Mutating an antibody Fv against a bacterial GIY-YIG domain-containing protein

Target, a bacterial GIY-YIG domain-containing protein or one domain of it: MFFTYILKSVKDNKLYIGYTSDLRKRLKEHNSGLVKSTRPRKPLILVYYEAYASKQDAVKREHNLKLQAKALSQLKNRIKSSLEA

Starting Fv, with heavy and light chains each numbered sequentially: VH: QVQLVQSGAEVKKPGASVKVSCKASGYTITYQQIHWVRQAPGQGLEWMGYILIGLGITKYNEKFKGKATMTSDTSASTAYMELSSLRSDDTAVYYCARPRRLLPAFFYWGQGTTVTVSS VL: DIVMTQSPSTLSASVGDRVTITCKASQSIGEELAWYQQKPGKAPKLLISDASLLLSGVPSRFSGSGSGTEFTLTISSLQPDDFATYFCQQNYGTTYTFGQGTKLEIK

Predicted starting complex, target first:
């Protein structure tokens, strides 16, 4: 399975969107400072993820969530109760 | 249920200092951003900065650097804001506020602490 | 710092009216904007996050829209409980700034 995921930095309150084939390992890498783009933004928490059988679908979803404000906005509305937890 | 409970009203003379507390109770997360917001009488809201309880990281609105000092006691889940060299224009209600875990906007608000600076 | 400018500063309206409050940012902030309601003697109450995300428990007559530099809060049919002061707030930058507020008064 391939995962499109969203993290939030507790430090800056901003999102990070990525994809991975191993979500547990990738989360550890982020919070261990092994990911250059998020290293100064630790600690990060998991907000949301989606699982795809196809790597291509996960990568396309990551791209759309990063670059299309409508895609991210629609997702936030769909998971509103989760964001309010 | 999360609650933010602030210390009581203060009356001070110019030149004094005051320390306002904000105790977080109920469900807590490992790291809590406690923000401070000022509202002068009849005026709008003004963000002063935050402290990240657990790590002690602070961010100040440049306007309040040197005026406000934010500290915390992690074991008590309490944030503090000290205002120094008080002037009459520091008279305001001071709120603490916190976002929910996953949304950046301030869902939880303290009741406010009125600080009055008069001669 | 990112300056948030609200208009109007004061709005007089009647129960049942549709009202719109505008907030302009001095630079693009994407959708990183919140709306708060404040009644006299009370702490602000969060209504809307992320420009348009209506919080659970907030009446559906409230809505938010906009992105970039211009944002609106709309109340579709004003109720007596809605007479209050409204603030926008940006959370895009490294600092957080509020608009100056819009006082909504009964006409």
């Amino acid at each position: 399975m391939f995962f499109t995921y969203i993290l939030k930095s507790v430090k800056d309150n901003k999102l990070y969107i990525g994809y991975t084939s191993d979500l547990r390992k990738r989360l550890k890498e982020h919070n261990s400072g092994l990911v250059k783009s998020t290293r100064p933004r630790k600690p990060l928490i998991l907000v949301y993820y989606e699982a795809y059988a196809s790597k291509q679908d996960a990568v396309k979803r990551e791209h759309n969530l990063k670059l299309q404000a409508k895609a991210l906005s629609q997702l936030k509305n769909r998971i509103k109760s989760s964001l309010e937890a | 249920q999360v609650q933010l409970v602030q210390s009581g009203a203060e009356v001070k003379k110019p030149g004094a200092s005051v320390k306002v507390s904000c105790k977080a109770s109920g469900y807590t997360i490992t790291y809590q951003q406690i923000h401070w917001v000022r509202q002068a009488p009849g005026q709008g809201l003004e963000w002063m900065g935050y402290i990240l309880i657990g790590l002690g990281i602070t961010k100040y609105n440049e306007k309040f650097k040197g005026k406000a000092t934010m500290t915390s006691d992690t074991s008590a889940s309490t944030a503090y804001m000290e205002l120094s060299s008080l002037r009459s224009d520091d008279t305001a209600v001071y709120y603490c506020a916190r976002p929910r875990r996953l949304l950046p906007a301030f869902f939880y608000w303290g009741q406010g602490t009125t600080v009055t600076v008069s001669s | 710092d990112i300056v948030m400018t609200q208009s109007p500063s004061t709005l007089s309206a009647s129960v049942g009216d549709r009202v719109t409050i505008t907030c302009k940012a001095s630079q693009s902030i994407g959708e990183e904007l919140a709306w708060y309601q404040q009644k006299p003697g009370k702490a602000p109450k969060l209504l809307i996050s992320d420009a348009s995300l209506l919080l659970s428990g907030v009446p559906s007559r409230f809505s938010g829209s906009g992105s970039g530099t211009e944002f609106t809060l709309t109340i579709s049919s004003l109720q007596p409980d809605d007479f209050a002061t409204y603030f926008c707030q940006q959370n895009y930058g490294t600092t957080y700034t509020f608009g100056q507020g819009t006082k909504l008064e009964i006409k």

All structures and binding changes here are computational predictions, not experimental observations.

1. Heavy Q33→S is predicted to weaken binding greatly relative to the starting design, the first incumbent. In CDR-H1, the glutamine hydrogen-bonds to target N13 and the backbone of target V10 and K11. Serine is probably too short to span these partners, though the design yields no reliable pose to check.

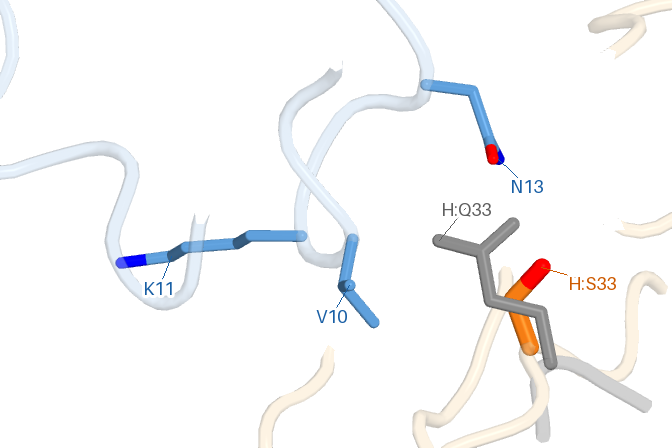
Heavy Q33→S, with the old side chain gray, the new one orange and target V10, K11 and N13 blue. These views use one predicted model apiece and draw its polar contacts as dashes; a bond that most other predictions lack is treated as absent in the text.

2. Heavy Q33→N scores below the incumbent. Asparagine keeps the amide but is a methylene shorter, and its placement is uncertain. Taken with the serine result, this suggests that both the amide and its reach toward the target backbone matter.

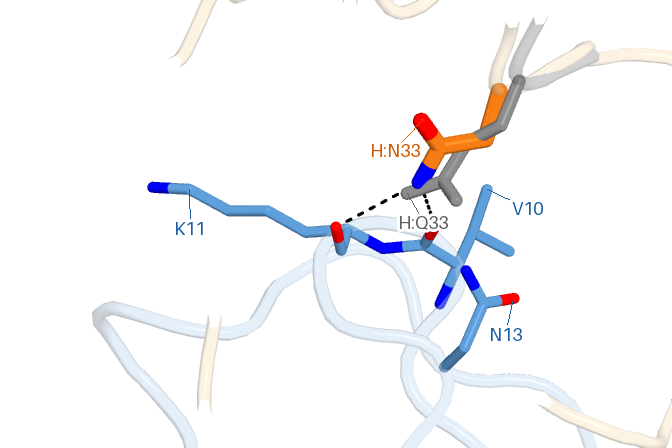
Heavy Q33→N beside target V10, K11 and N13.

3. Heavy L102→N gives a large predicted loss. This CDR-H3 leucine rests against target I45, V47 and L83, a hydrophobic patch. No dependable complex emerges with asparagine, whose polar amide is probably costly to bury there.

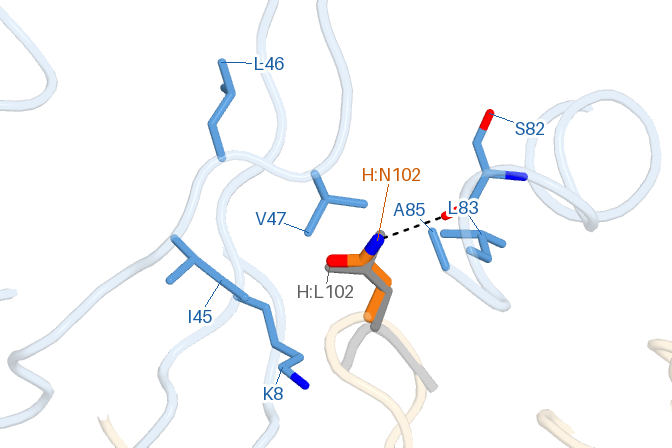
Heavy L102→N near target I45, V47 and L83.

4. Heavy Y50→W + heavy L103→W + light E32→W + light S56→N is computed to be unfavorable. In the incumbent, heavy Y50 hydrogen-bonds to the target K11 backbone, heavy L103 lies against target L83 and E84, light E32 forms a salt bridge with target K14, and light S56 hydrogen-bonds to target E84. Added bulk or the lost charge could be responsible, but the new pose is unresolved and no mutation is isolated.

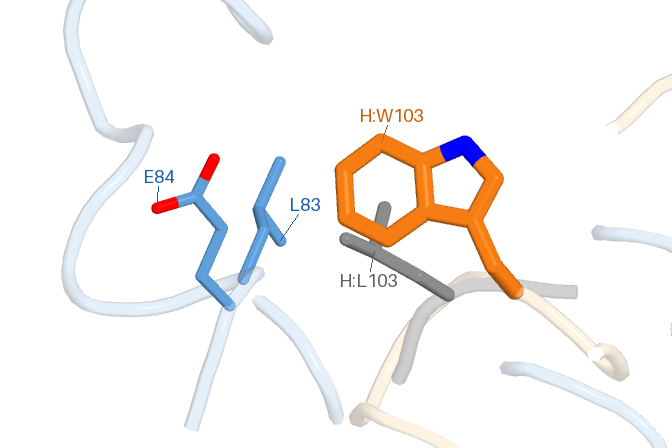
Heavy L103→W with target L83 and E84.

5. With heavy L102→P, the modelled interaction gets much weaker. The new contacts cannot be read reliably. Proline is nonpolar, like the leucine it replaces, but it restricts the backbone and lacks an amide hydrogen, so it may distort CDR-H3 at the hydrophobic patch.

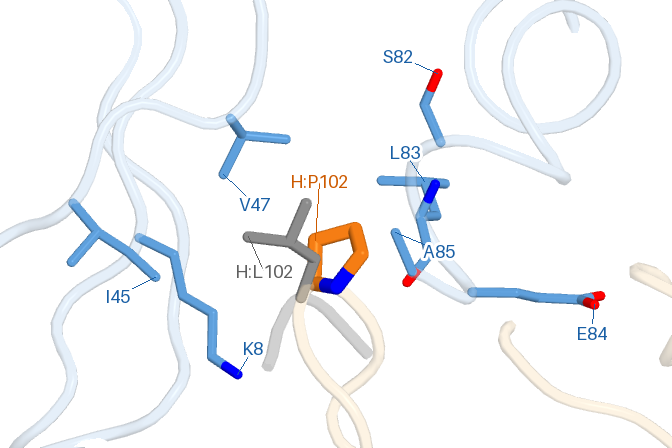
Heavy L102→P laid onto the incumbent's pose, near target I45, V47 and L83.

6. Light S56→L is predicted to weaken binding. This CDR-L2 serine hydrogen-bonds to target E84 through both backbone and side chain. Leucine has no hydroxyl to offer the carboxylate, a plausible cause that the uncertain pose cannot confirm.

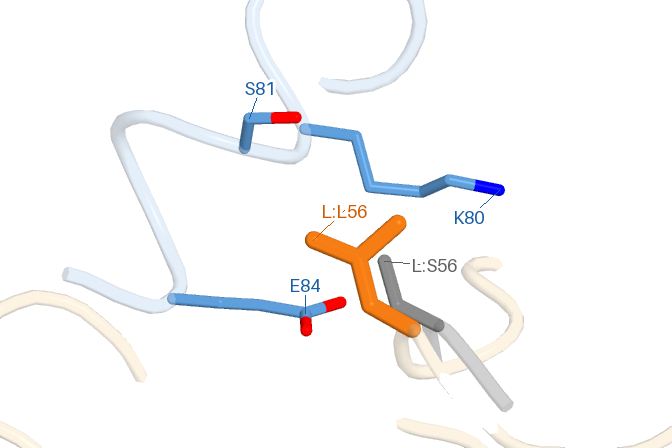
Light S56→L beside target K80, S81 and E84.

7. Heavy R101→H brings a predicted loss. The CDR-H3 arginine leans on target I45 while its backbone hydrogen-bonds to target K8. Histidine cannot be placed with confidence, but its ring may fit less readily than a flexible chain.

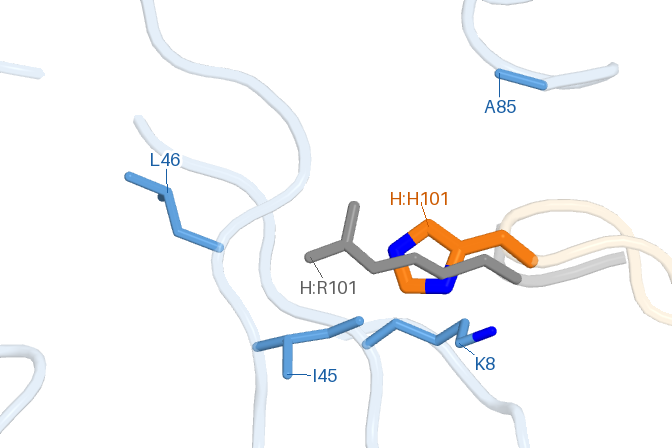
Heavy R101→H with target K8, I45, L46 and A85.

8. Light G93→T scores about level with the incumbent and is not kept. The CDR-L3 glycine only grazes target K14, and threonine makes no lasting contact, so the position appears peripheral. Heavy L102 also loses its packing against target I45, without evident cost.

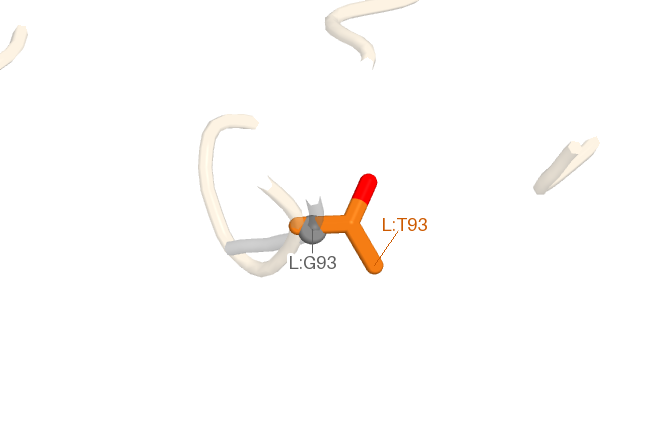
Light G93→T, with no target residue close enough to draw.

9. Heavy R100→K leaves predicted binding essentially unchanged, and the incumbent stays. At this CDR-H3 position, lysine still lies against target E84 and hydrogen-bonds to its backbone, but the salt bridge disappears. So do the contacts of heavy L102 with target I45 and light Y96 with target N13. The salt bridge apparently contributes little overall.

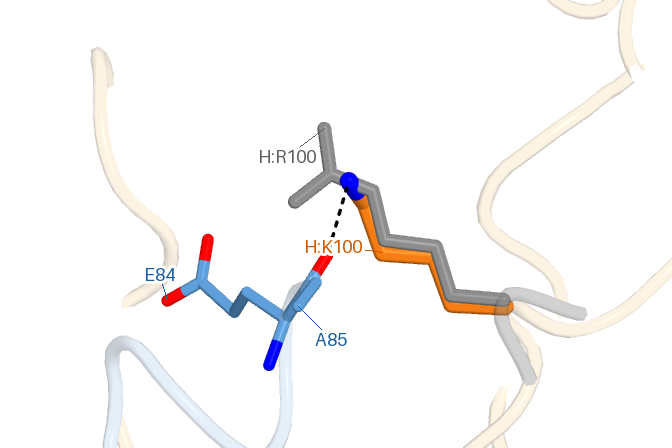
Heavy R100→K beside target E84 and A85.

10. Heavy R101→I scores far below the incumbent. Without a trustworthy pose, the fate of the contacts with target K8 and I45 is unknown. Isoleucine branches right next to the backbone, which may hinder the loop shape needed here.

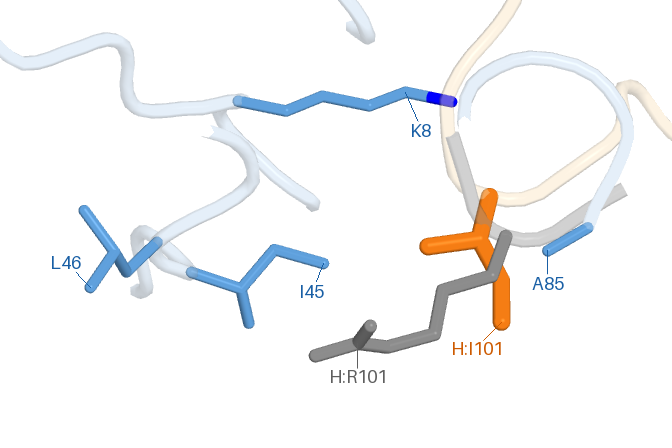
Heavy R101→I with target K8, I45, L46 and A85.

11. Heavy R100→G is predicted to strengthen binding greatly, and this design becomes the incumbent. Arginine's contacts with target E84 give way to a hydrogen bond from the glycine backbone to target K8. Heavy R98 and R101 gain hydrogen bonds to the backbone of target A85 and L46, respectively. Heavy Y31 shifts from target P43 to I45, heavy R101 leaves I45, and heavy Q33 loses its bond to target K11. Glycine's small size and flexibility probably let CDR-H3 settle differently, outweighing the lost charge pair.

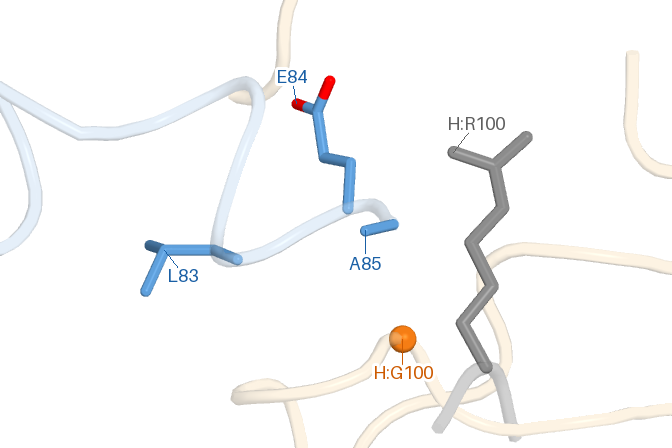
Heavy R100→G near target L83, E84 and A85.

12. Heavy L55→F + heavy R101→L + heavy L102→F + light Y96→E scores below the new incumbent. Heavy F55, in CDR-H2, still touches target P43. Heavy L101 keeps the backbone bonds that arginine makes to target K8, L83 and A85, but drops the bond to target L46. Heavy F102 leaves target S82 and extends to I6, L15, Y48 and I79, while light E96, in CDR-L3, loses the tyrosine's hydrogen bond to target N13. Elsewhere, heavy Q33 regains target K11, heavy P99 meets target N13 and heavy Y31 leaves target I45. Broader packing does not ensure a gain, and the loss cannot be assigned to one mutation.

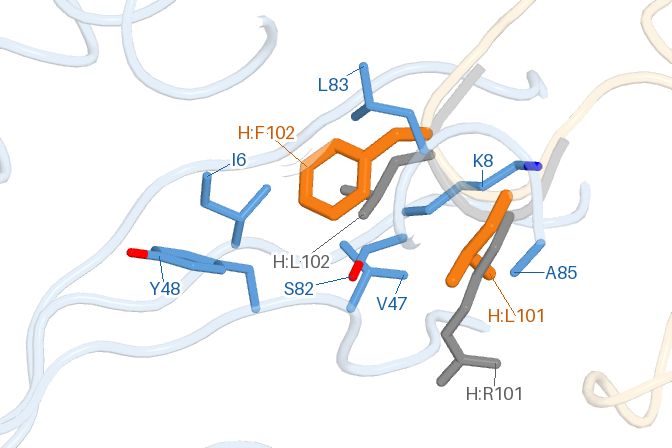
Heavy R101→L + heavy L102→F among target I6, K8, V47, Y48, L83 and A85.

13. Heavy L103→K is computed to be strongly unfavorable. The CDR-H3 leucine sits against target L83 and E84. Lysine could in principle pair with that glutamate, yet no convincing complex results, suggesting that this position needs nonpolar packing more than charge.

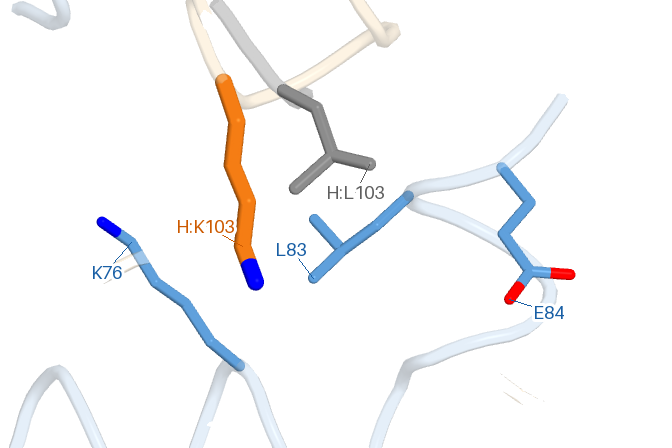
Heavy L103→K with target K76, L83 and E84.

14. Light L55→S produces a large predicted loss. The CDR-L2 leucine presses against target E84, whereas serine hardly reaches it, and heavy L103 loses its E84 contact too. These leucines seem to form a joint support that a small polar residue cannot maintain.

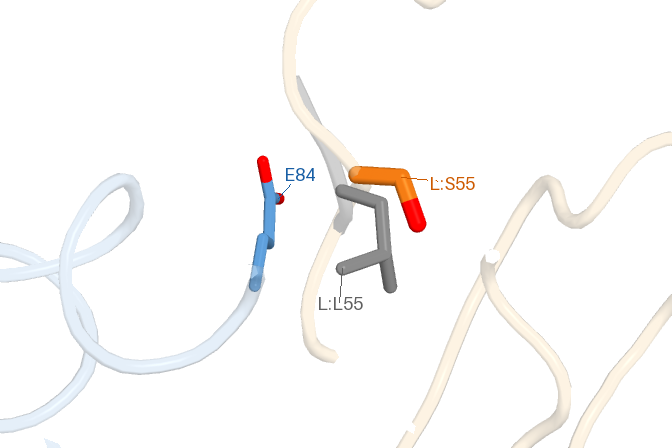
Light L55→S beside target E84.

15. With heavy Q32→R + heavy I57→H + heavy R101→L + heavy L102→A, the modelled interaction gets stronger, and the design becomes the incumbent. In CDR-H1, heavy R32 hydrogen-bonds to the target A85 backbone where glutamine has no stable contact, though it sits near the like charge of target K8. Heavy position 57, in CDR-H2, makes no persistent contact either way. Heavy L101 loses the bond to target L46 but adds I45 to its packing on V47 and A85. Heavy A102 gives up target S82 but still touches V47 and L83, and both residues keep their own backbone hydrogen bonds. Heavy Q33 regains target K11, while heavy Y31, G100 and Y108 lose interactions with target I45, K8 and A85, respectively. A better fit to the hydrophobic patch is plausible, but the gain belongs to the whole set.

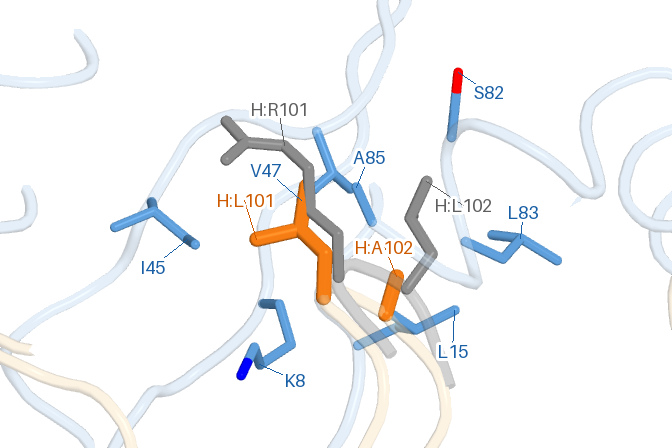
Heavy R101→L + heavy L102→A among target K8, I45, V47, L83 and A85.

16. Heavy R98→Y + heavy G100→R + heavy F107→H + light S56→D is predicted to weaken binding sharply. The mutations remove the CDR-H3 arginine bonded to target A85, reverse the favorable glycine substitution, replace a phenylalanine lying against target E84 and put a negative charge where serine bonds to that glutamate. Any of these could contribute, and the pose is too uncertain to separate them.

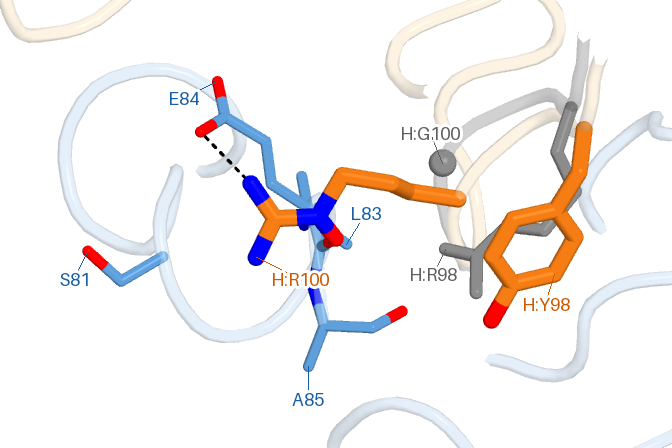
Heavy R98→Y + heavy G100→R near target S81, L83, E84 and A85.

The best overall is design 15, which scores far above the start and has a confidently predicted interface. It carries heavy Q32→R + heavy I57→H + heavy R100→G + heavy R101→L + heavy L102→A.

Final sequence: VH: QVQLVQSGAEVKKPGASVKVSCKASGYTITYRQIHWVRQAPGQGLEWMGYILIGLGHTKYNEKFKGKATMTSDTSASTAYMELSSLRSDDTAVYYCARPGLALPAFFYWGQGTTVTVSS VL: DIVMTQSPSTLSASVGDRVTITCKASQSIGEELAWYQQKPGKAPKLLISDASLLLSGVPSRFSGSGSGTEFTLTISSLQPDDFATYFCQQNYGTTYTFGQGTKLEIK

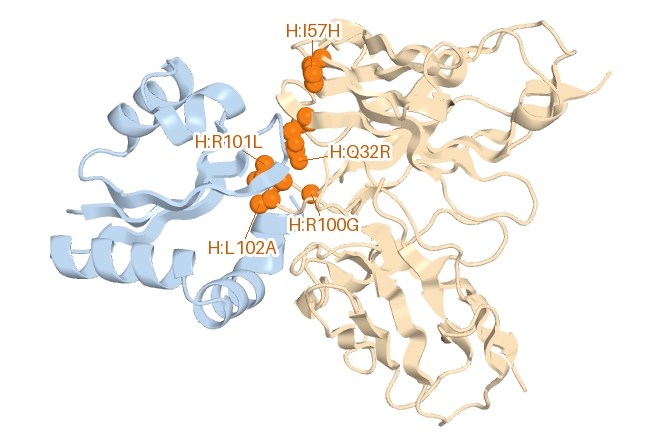
The final complex, with the target pale blue, the binder pale orange and side chains that differ from the start as orange spheres.

Against this target, the predictions favor a CDR-H3 that covers target I45, V47 and L83 and pairs its backbone with target L83 and A85. Glycine at heavy 100 is the only individually established gain. With it in place, leucine at heavy 101 and alanine at heavy 102 suit the patch, and arginines at heavy 32 and 98 reach the target A85 backbone, although their separate contributions are unknown.

Around target E84, the predictions favor leucines at heavy 103 and light 55, with serine at light 56 for hydrogen bonding. Heavy 33 does best with glutamine's long amide facing target V10, K11 and N13. Acidic light E32 and D50 remain paired with target K14 and K76, though neither is tested alone.

The predictions disfavor shortening heavy 33, putting a charged residue at heavy 103 or a small polar one at light 55, and replacing the light 56 hydroxyl with a hydrophobic group. Histidine or isoleucine at heavy 101 and asparagine or proline at heavy 102 also fare poorly, at least in the starting loop.